# Interface substitutions in a nanobody against FliW

The target was flagellar assembly factor FliW.

Target sequence: MNTTFQLPEGLLGFEDIQELTLTPVDVPFDATFYELQSSEVGIGFIAVDPFKIESSYKVALDEDTLEKLEVEASEDVIVLSLVTLKKSLDTSTTNLKAPLIFNLRTKKAIQWVHTSTDFSVKHPLKGDA

Starting nanobody, numbered sequentially: DVQLVESGGGLVNPGGSLRLSCAASGRTISRRPMGWFRQAPGKEREFVVAIRWGGKTYDAVSLEGRFTISRDNAKNTVYLQINSLRPEDTAVYYCASLRDFTLARLDRLEAYDYWGQGTLVTVSS

Folding the sequences together gives this model.
Amino acid sequence: MNTTFQLPEGLLGFEDIQELTLTPVDVPFDATFYELQSSEVGIGFIAVDPFKIESSYKVALDEDTLEKLEVEASEDVIVLSLVTLKKSLDTSTTNLKAPLIFNLRTKKAIQWVHTSTDFSVKHPLKGDA
Amino acid sequence: DVQLVESGGGLVNPGGSLRLSCAASGRTISRRPMGWFRQAPGKEREFVVAIRWGGKTYDAVSLEGRFTISRDNAKNTVYLQINSLRPEDTAVYYCASLRDFTLARLDRLEAYDYWGQGTLVTVSS
């Protein structure tokens, strides 16, 4: 049920977080959500499957990231984007610019940043901004 | 970046089969997601079938498995095998590509960055 990943490079703004445990969250929303918890630092986050939020979303992984995560197949990889909760889920946003990339097979993860300006750090969960 | 040229279209009889080719140049496609789309007269371009950069395939359920994508890395070419052709399969067929190692919803035309010019398939009625 819970899966723990190692993040040797940490998160942007939270570089001391070097492990996260993913737990699926049942939310009444047409998208898949996860709780991300660092037990060693005592900080938690909510994340969402960005492909359910923006149908044109894409992540072109670079060779350095593939090596760091030891990716062998696209099927081993999950992409999640951190959510900033507002008064309602409809007005909440997600960071499409800097998603987290997880390798389910190796249990390694990294925060990856788009080099383009196509994706917003404050993308609405409802799909339109 | 990559240039895509479709070929193999033409006039075919109902119930027949046809194989379309998409020759790629400028970049290798062995690690790229690739897709086939089609556009019938007066209709929007629609998803047919795709192959992930890891090699697994995904097709449109409404097409009942009659369409198969394959890739020949030695020829830098993807193929679309169309079986049991029907008049409603008449359309311009397009090959599309993304960059190496791209994670995306491959059934969405807006995900793809590179497109061929298309090849016309006409199924006699």

All structures and binding outcomes described here were computed rather than measured.

## The CDR3 core and neighboring CDR2

Variant 1 changed binder lysine 56 to histidine and leucine 103 to glutamine. Its predicted binding was about equal to that of the starting design, which remained the template, the best design so far. His56 kept the contact with target Glu75, and Gln103 kept the main-chain hydrogen bond with target Val59. The glutamine lost contact with target Leu61 but reached Val79 and hydrogen-bonded to the Ser74 backbone, so gains may have offset losses.

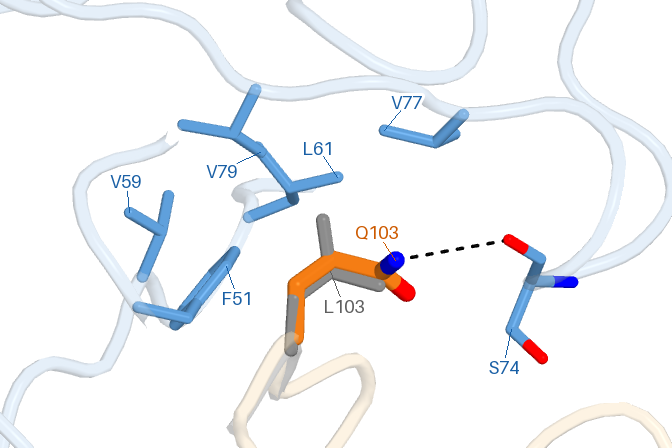
Leucine 103 to glutamine near target Val59, Leu61, Ser74 and Val79, with the old side chain gray, the new one orange and target residues blue. The close-ups each come from a single predicted structure, whose polar contacts are dashed; only those that persist from model to model count as bonds in the text.

Variant 2, leucine 98 to arginine in CDR3, was predicted to be far inferior to the template. Leu98 had only grazed target Lys58, and the variant could not be placed reliably. A long, positively charged side chain beside that lysine may have caused repulsion or disturbed the loop.

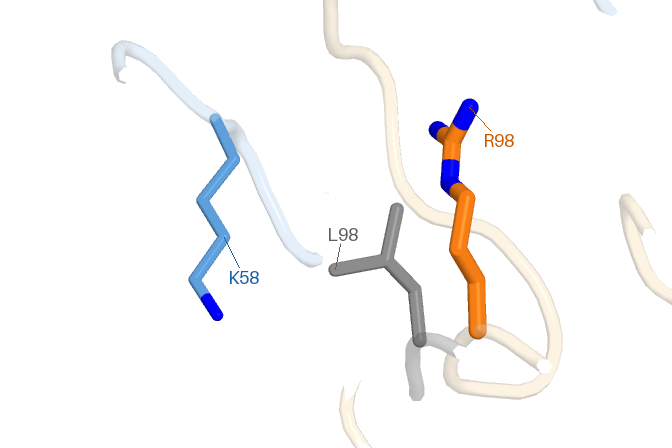
Leucine 98 to arginine beside target Lys58.

In variant 3, phenylalanine 101 to tryptophan with alanine 104 to valine, modelled binding deteriorated sharply. Trp101 retained the main-chain hydrogen bond with target Leu61 and the packing against Leu61 and Leu66, while Val104 still met target Lys58. Both side chains were larger, but the unchanged contacts did not explain the loss.

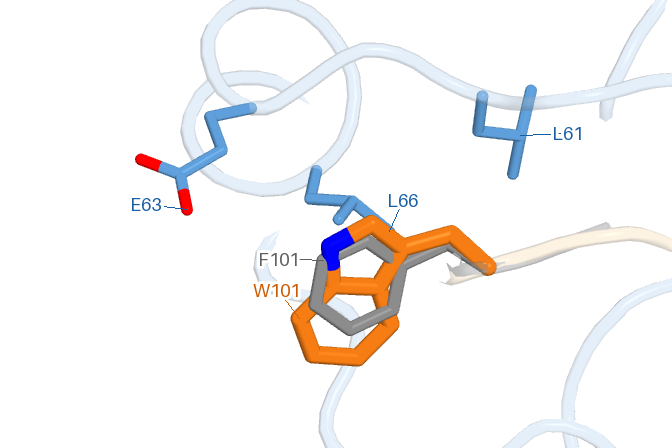
Phenylalanine 101 to tryptophan near target Leu61, Glu63 and Leu66.

Variant 4 combined phenylalanine 101 to leucine with alanine 104 to leucine. Its computed interface was much worse than the template's. No dependable binding arrangement emerged. Either removing the aromatic ring from target Leu61 and Leu66 or adding bulk beside target Lys58 could have been responsible.

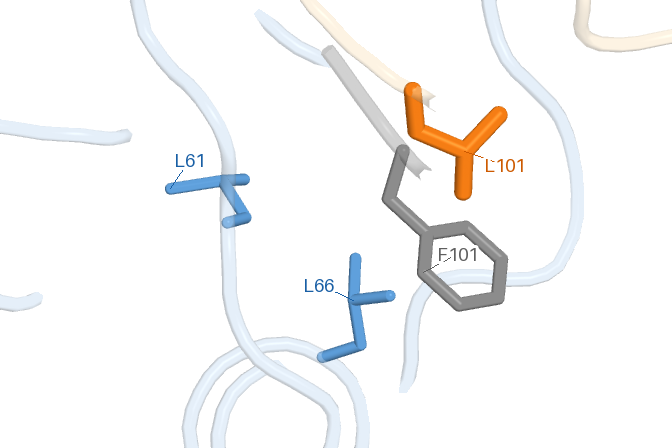
Phenylalanine 101 to leucine beside target Leu61 and Leu66.

Variant 5, phenylalanine 101 to valine with threonine 102 to isoleucine, was far inferior to the template in predicted binding. Its position on FliW was uncertain. Valine may have been too short to cover the two target leucines, although the replacement of Thr102, which had rested on target Ala60, could also have mattered.

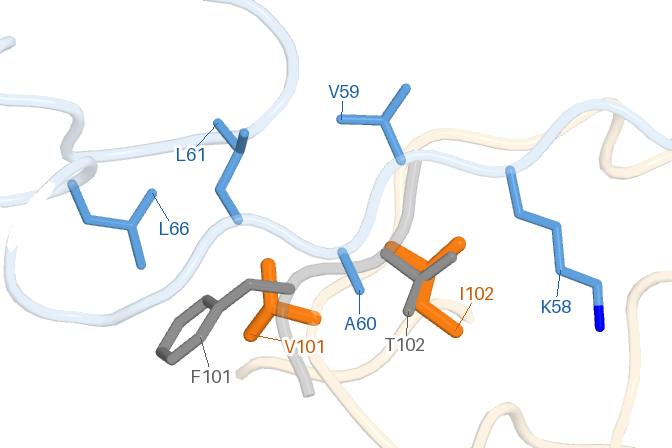
Phenylalanine 101 to valine and threonine 102 to isoleucine near target Ala60, Leu61 and Leu66.

For variant 6, arginine 52 to glutamine with leucine 103 to aspartate, expected binding fell steeply. No reliable complex was obtained. Arg52 had made only glancing contact with target Ser74 and Glu75, whereas Leu103 had sat among Leu61, Ser74 and Val77. Burying a carboxylate in that largely nonpolar site was a plausible cost, though it was not tested alone.

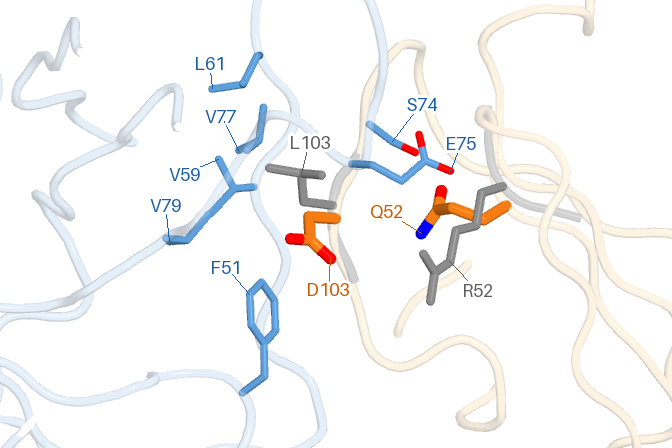
Leucine 103 to aspartate and arginine 52 to glutamine with target Leu61, Ser74, Glu75 and Val77.

Variant 7 changed arginine 52 to threonine and phenylalanine 101 to tyrosine. Its predicted interface was better than the template's, and both substitutions were carried forward. The short Thr52 formed a hydrogen bond with target Glu75, which arginine had scarcely reached. Tyr101 preserved the six-membered ring, the packing against target Leu61 and Leu66, and the main-chain bond to Leu61. The gain could not be assigned to either substitution alone.

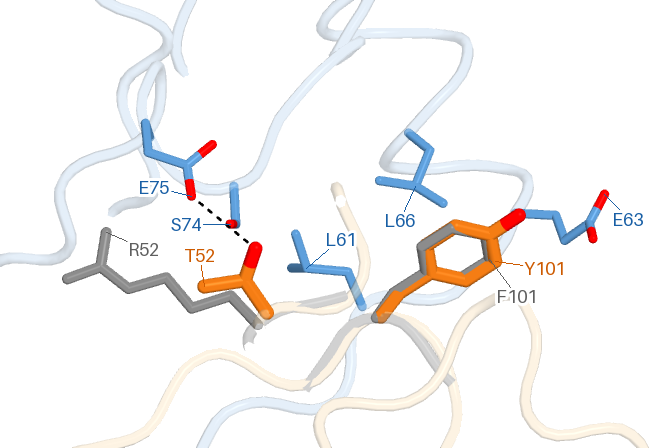
Phenylalanine 101 to tyrosine and arginine 52 to threonine with target Leu61, Leu66, Ser74 and Glu75.

Variant 8, lysine 56 to serine with threonine 102 to phenylalanine, was set against the new template and predicted to be far inferior. In that template, Lys56 lay against target Glu75 and Thr102 against target Lys58; the variant had no trustworthy placement. Serine may have given up a favorable charge pairing, or phenylalanine may have crowded the target loop.

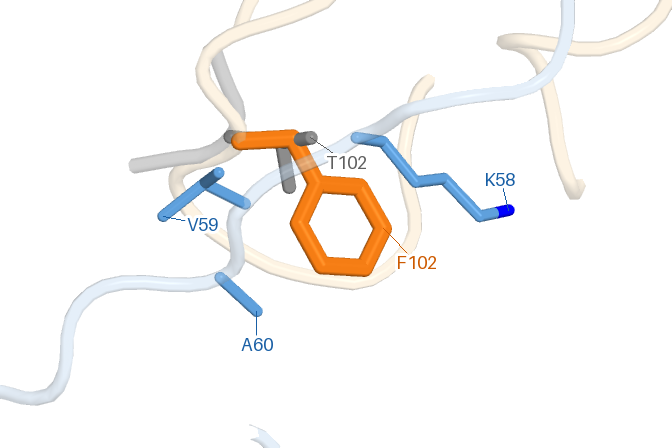
Threonine 102 to phenylalanine beside target Lys58, Val59 and Ala60.

With variant 9, binder tyrosine 58 to threonine and tyrosine 101 to isoleucine, modelled binding declined. Thr58 lacked the tyrosine's marginal contact with target Glu75. Ile101 kept its position's contacts and added target Asp62. Elsewhere, binder Arg31 formed a salt bridge with target Glu63, while binder Gly54 and Arg108 engaged target Ser74 and Ser55, respectively. These additions did not account for the decline, which may have reflected the loss of either aromatic ring.

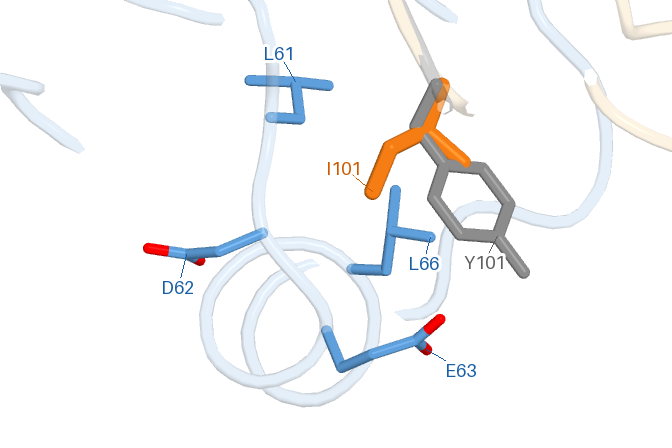
Tyrosine 101 to isoleucine near target Leu61, Asp62, Glu63 and Leu66.

Variant 10 changed threonine 52 to isoleucine and leucine 103 to isoleucine. Its computed interface was worse than the template's. Lacking a hydroxyl, Ile52 lost the hydrogen bond to target Glu75. Ile103 still engaged target Val59 and Val77 but exchanged Leu61 and Ser74 for Phe51 and Val79. Binder Leu98 also left target Lys58, while binder Arg108 met target Ser55. Either the missing polar contact or the shifted packing may have been unfavorable.

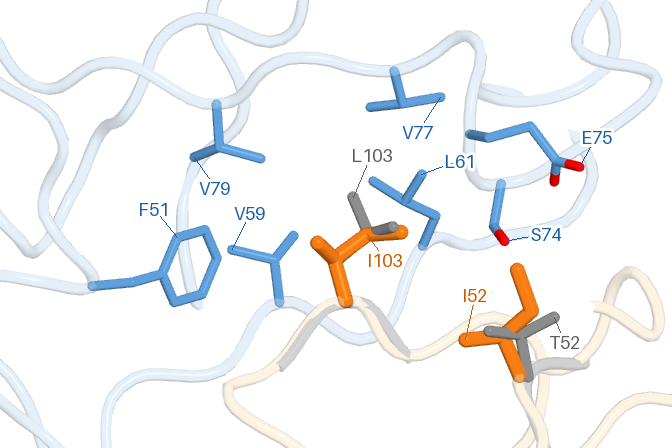
Leucine 103 to isoleucine and threonine 52 to isoleucine with target Phe51, Glu75, Val77 and Val79.

Variant 11, leucine 103 to tyrosine, was superior in predicted binding and became the template. Tyr103 kept the main-chain bond to target Val59 and the packing against Leu61, Ser74 and Val77, while adding contact with Phe51 and a hydrogen bond to the Ser74 backbone. Tyrosine thus appeared to combine the nonpolar coverage of leucine with the polar reach of glutamine. Binder Thr52 now bonded to target Ser74 instead of Glu75, suggesting that the Glu75 bond was dispensable.

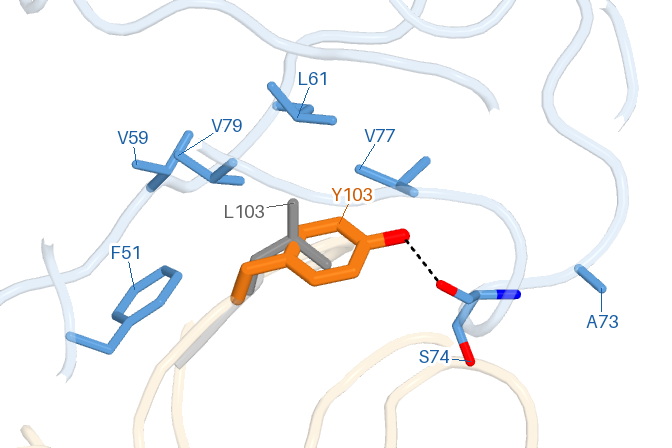
Leucine 103 to tyrosine among target Phe51, Val59, Leu61, Ser74 and Val77.

## The CDR3 flanks near target Lys58

In variant 12, aspartate 100 to tyrosine with aspartate 113 to tyrosine, expected binding dropped far below the template's. The complex could not be modelled with confidence. Asp100 had only brushed target Ala60 and Leu61, but Asp113 had formed a salt bridge with target Lys58. Losing that charge pair was a plausible cause, as was the bulk of the new rings.

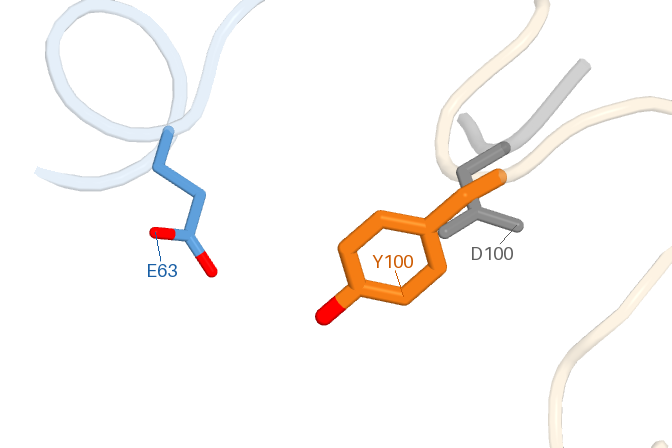
Aspartate 100 to tyrosine with target Glu63.

Variant 13 changed tyrosine 112 to arginine. Its predicted interface was much worse than the template's. Tyr112 had hardly contacted target Lys58, yet its replacement left the binding mode unresolved. As at position 98, arginine may have been repelled by the lysine or displaced a residue that supported the shape of CDR3.

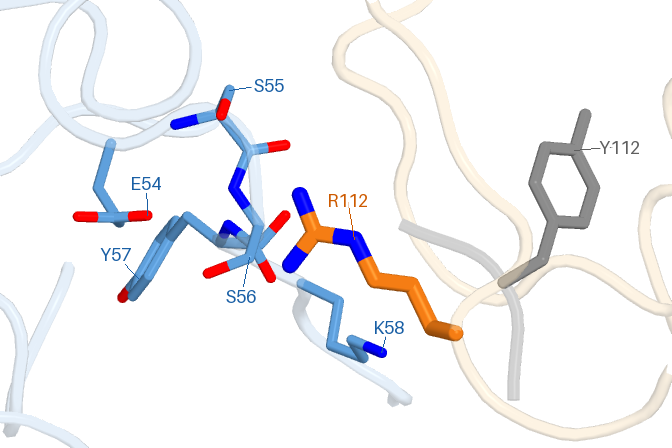
Tyrosine 112 to arginine, superimposed on the earlier design's pose, near target Glu54 through Lys58.

## The rim near target Val71 and Phe51

For variant 14, tryptophan 53 to asparagine in CDR2, modelled binding deteriorated greatly. Trp53 had covered target Val71 and Ser74, whereas Asn53 only hydrogen-bonded to Ser74. Binder Thr52 switched back to target Glu75, and binder Thr102 and Arg105 gained contacts with target Lys58 and Ser55. However, binder Leu98 and Tyr101 lost their packing against target Lys58 and Leu61, respectively. The large indole therefore seemed to help seat CDR3 as well as CDR2.

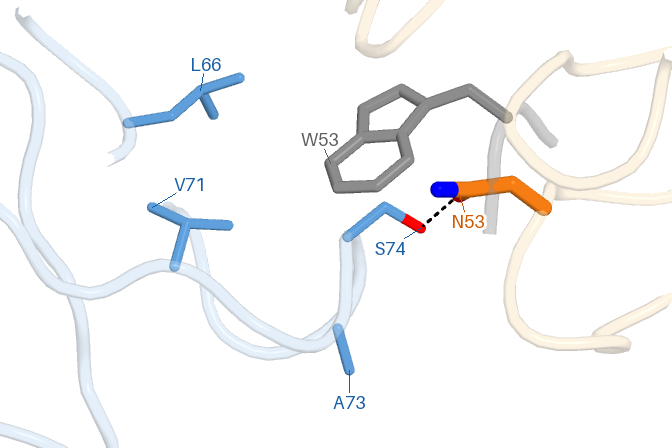
Tryptophan 53 to asparagine near target Leu66, Val71, Ala73 and Ser74.

Variant 15, tryptophan 53 to leucine with arginine 105 to lysine, was predicted to be far inferior to the template. Leu53 touched target Ser74 but not Val71, and Lys105 lay against target Ser55 rather than Phe51. Binder Leu98 and Tyr101 lost the same packing as in variant 14, and Thr52 again lost its bond to target Ser74. This suggested that a smaller nonpolar residue could not replace the indole, although the lysine may have contributed.

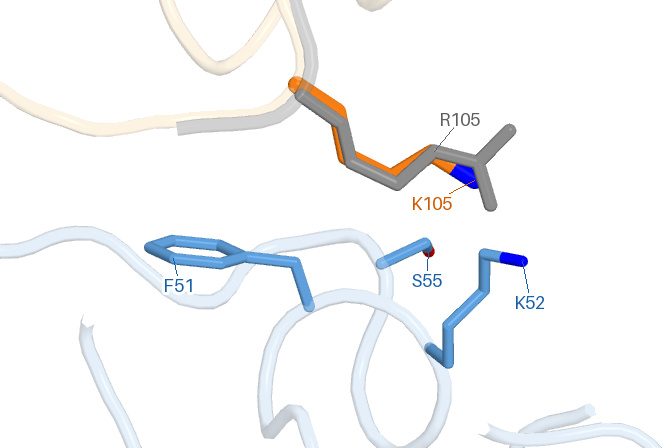
Arginine 105 to lysine near target Phe51, Lys52 and Ser55.

## The complete interface

The best design was variant 11, which carried arginine 52 to threonine, phenylalanine 101 to tyrosine and leucine 103 to tyrosine. Its predicted binding was far better than that of the starting nanobody, and its interface was modelled with confidence.

Final sequence: DVQLVESGGGLVNPGGSLRLSCAASGRTISRRPMGWFRQAPGKEREFVVAITWGGKTYDAVSLEGRFTISRDNAKNTVYLQINSLRPEDTAVYYCASLRDYTYARLDRLEAYDYWGQGTLVTVSS

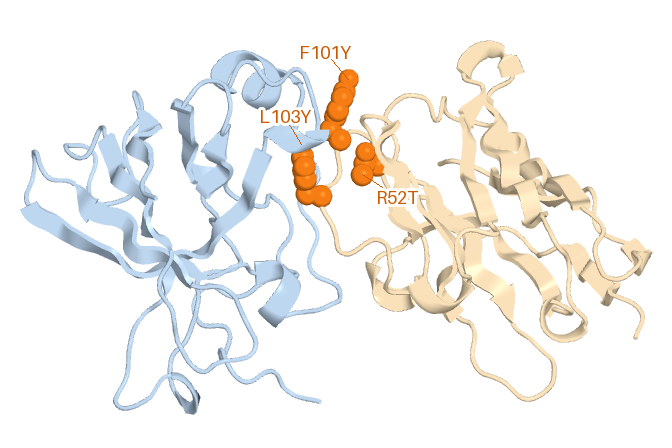
The final complex, with the target pale blue, the binder pale orange and side chains that differ from the start as orange spheres.

The predictions favored a CDR3 whose main chain paired with target Leu61 and Val59 through binder positions 101 and 103. Tyrosine at 103, supplying both a ring and a hydrogen bond, was the only substitution to improve the design alone. Position 101 fared best with tyrosine or phenylalanine against target Leu61 and Leu66, although every change there had a partner substitution. In CDR2, the models favored tryptophan at 53 against target Val71 and, less certainly, a small hydrogen-bonding residue at 52.

The favored design also kept compact residues at 102 and 104, Arg105 against target Phe51, Lys56 beside target Glu75, and Asp113 paired with target Lys58, none of which was tested individually. The predictions argued against arginine at 98 or 112, a smaller side chain at 53 and, more tentatively, a negative charge at 103.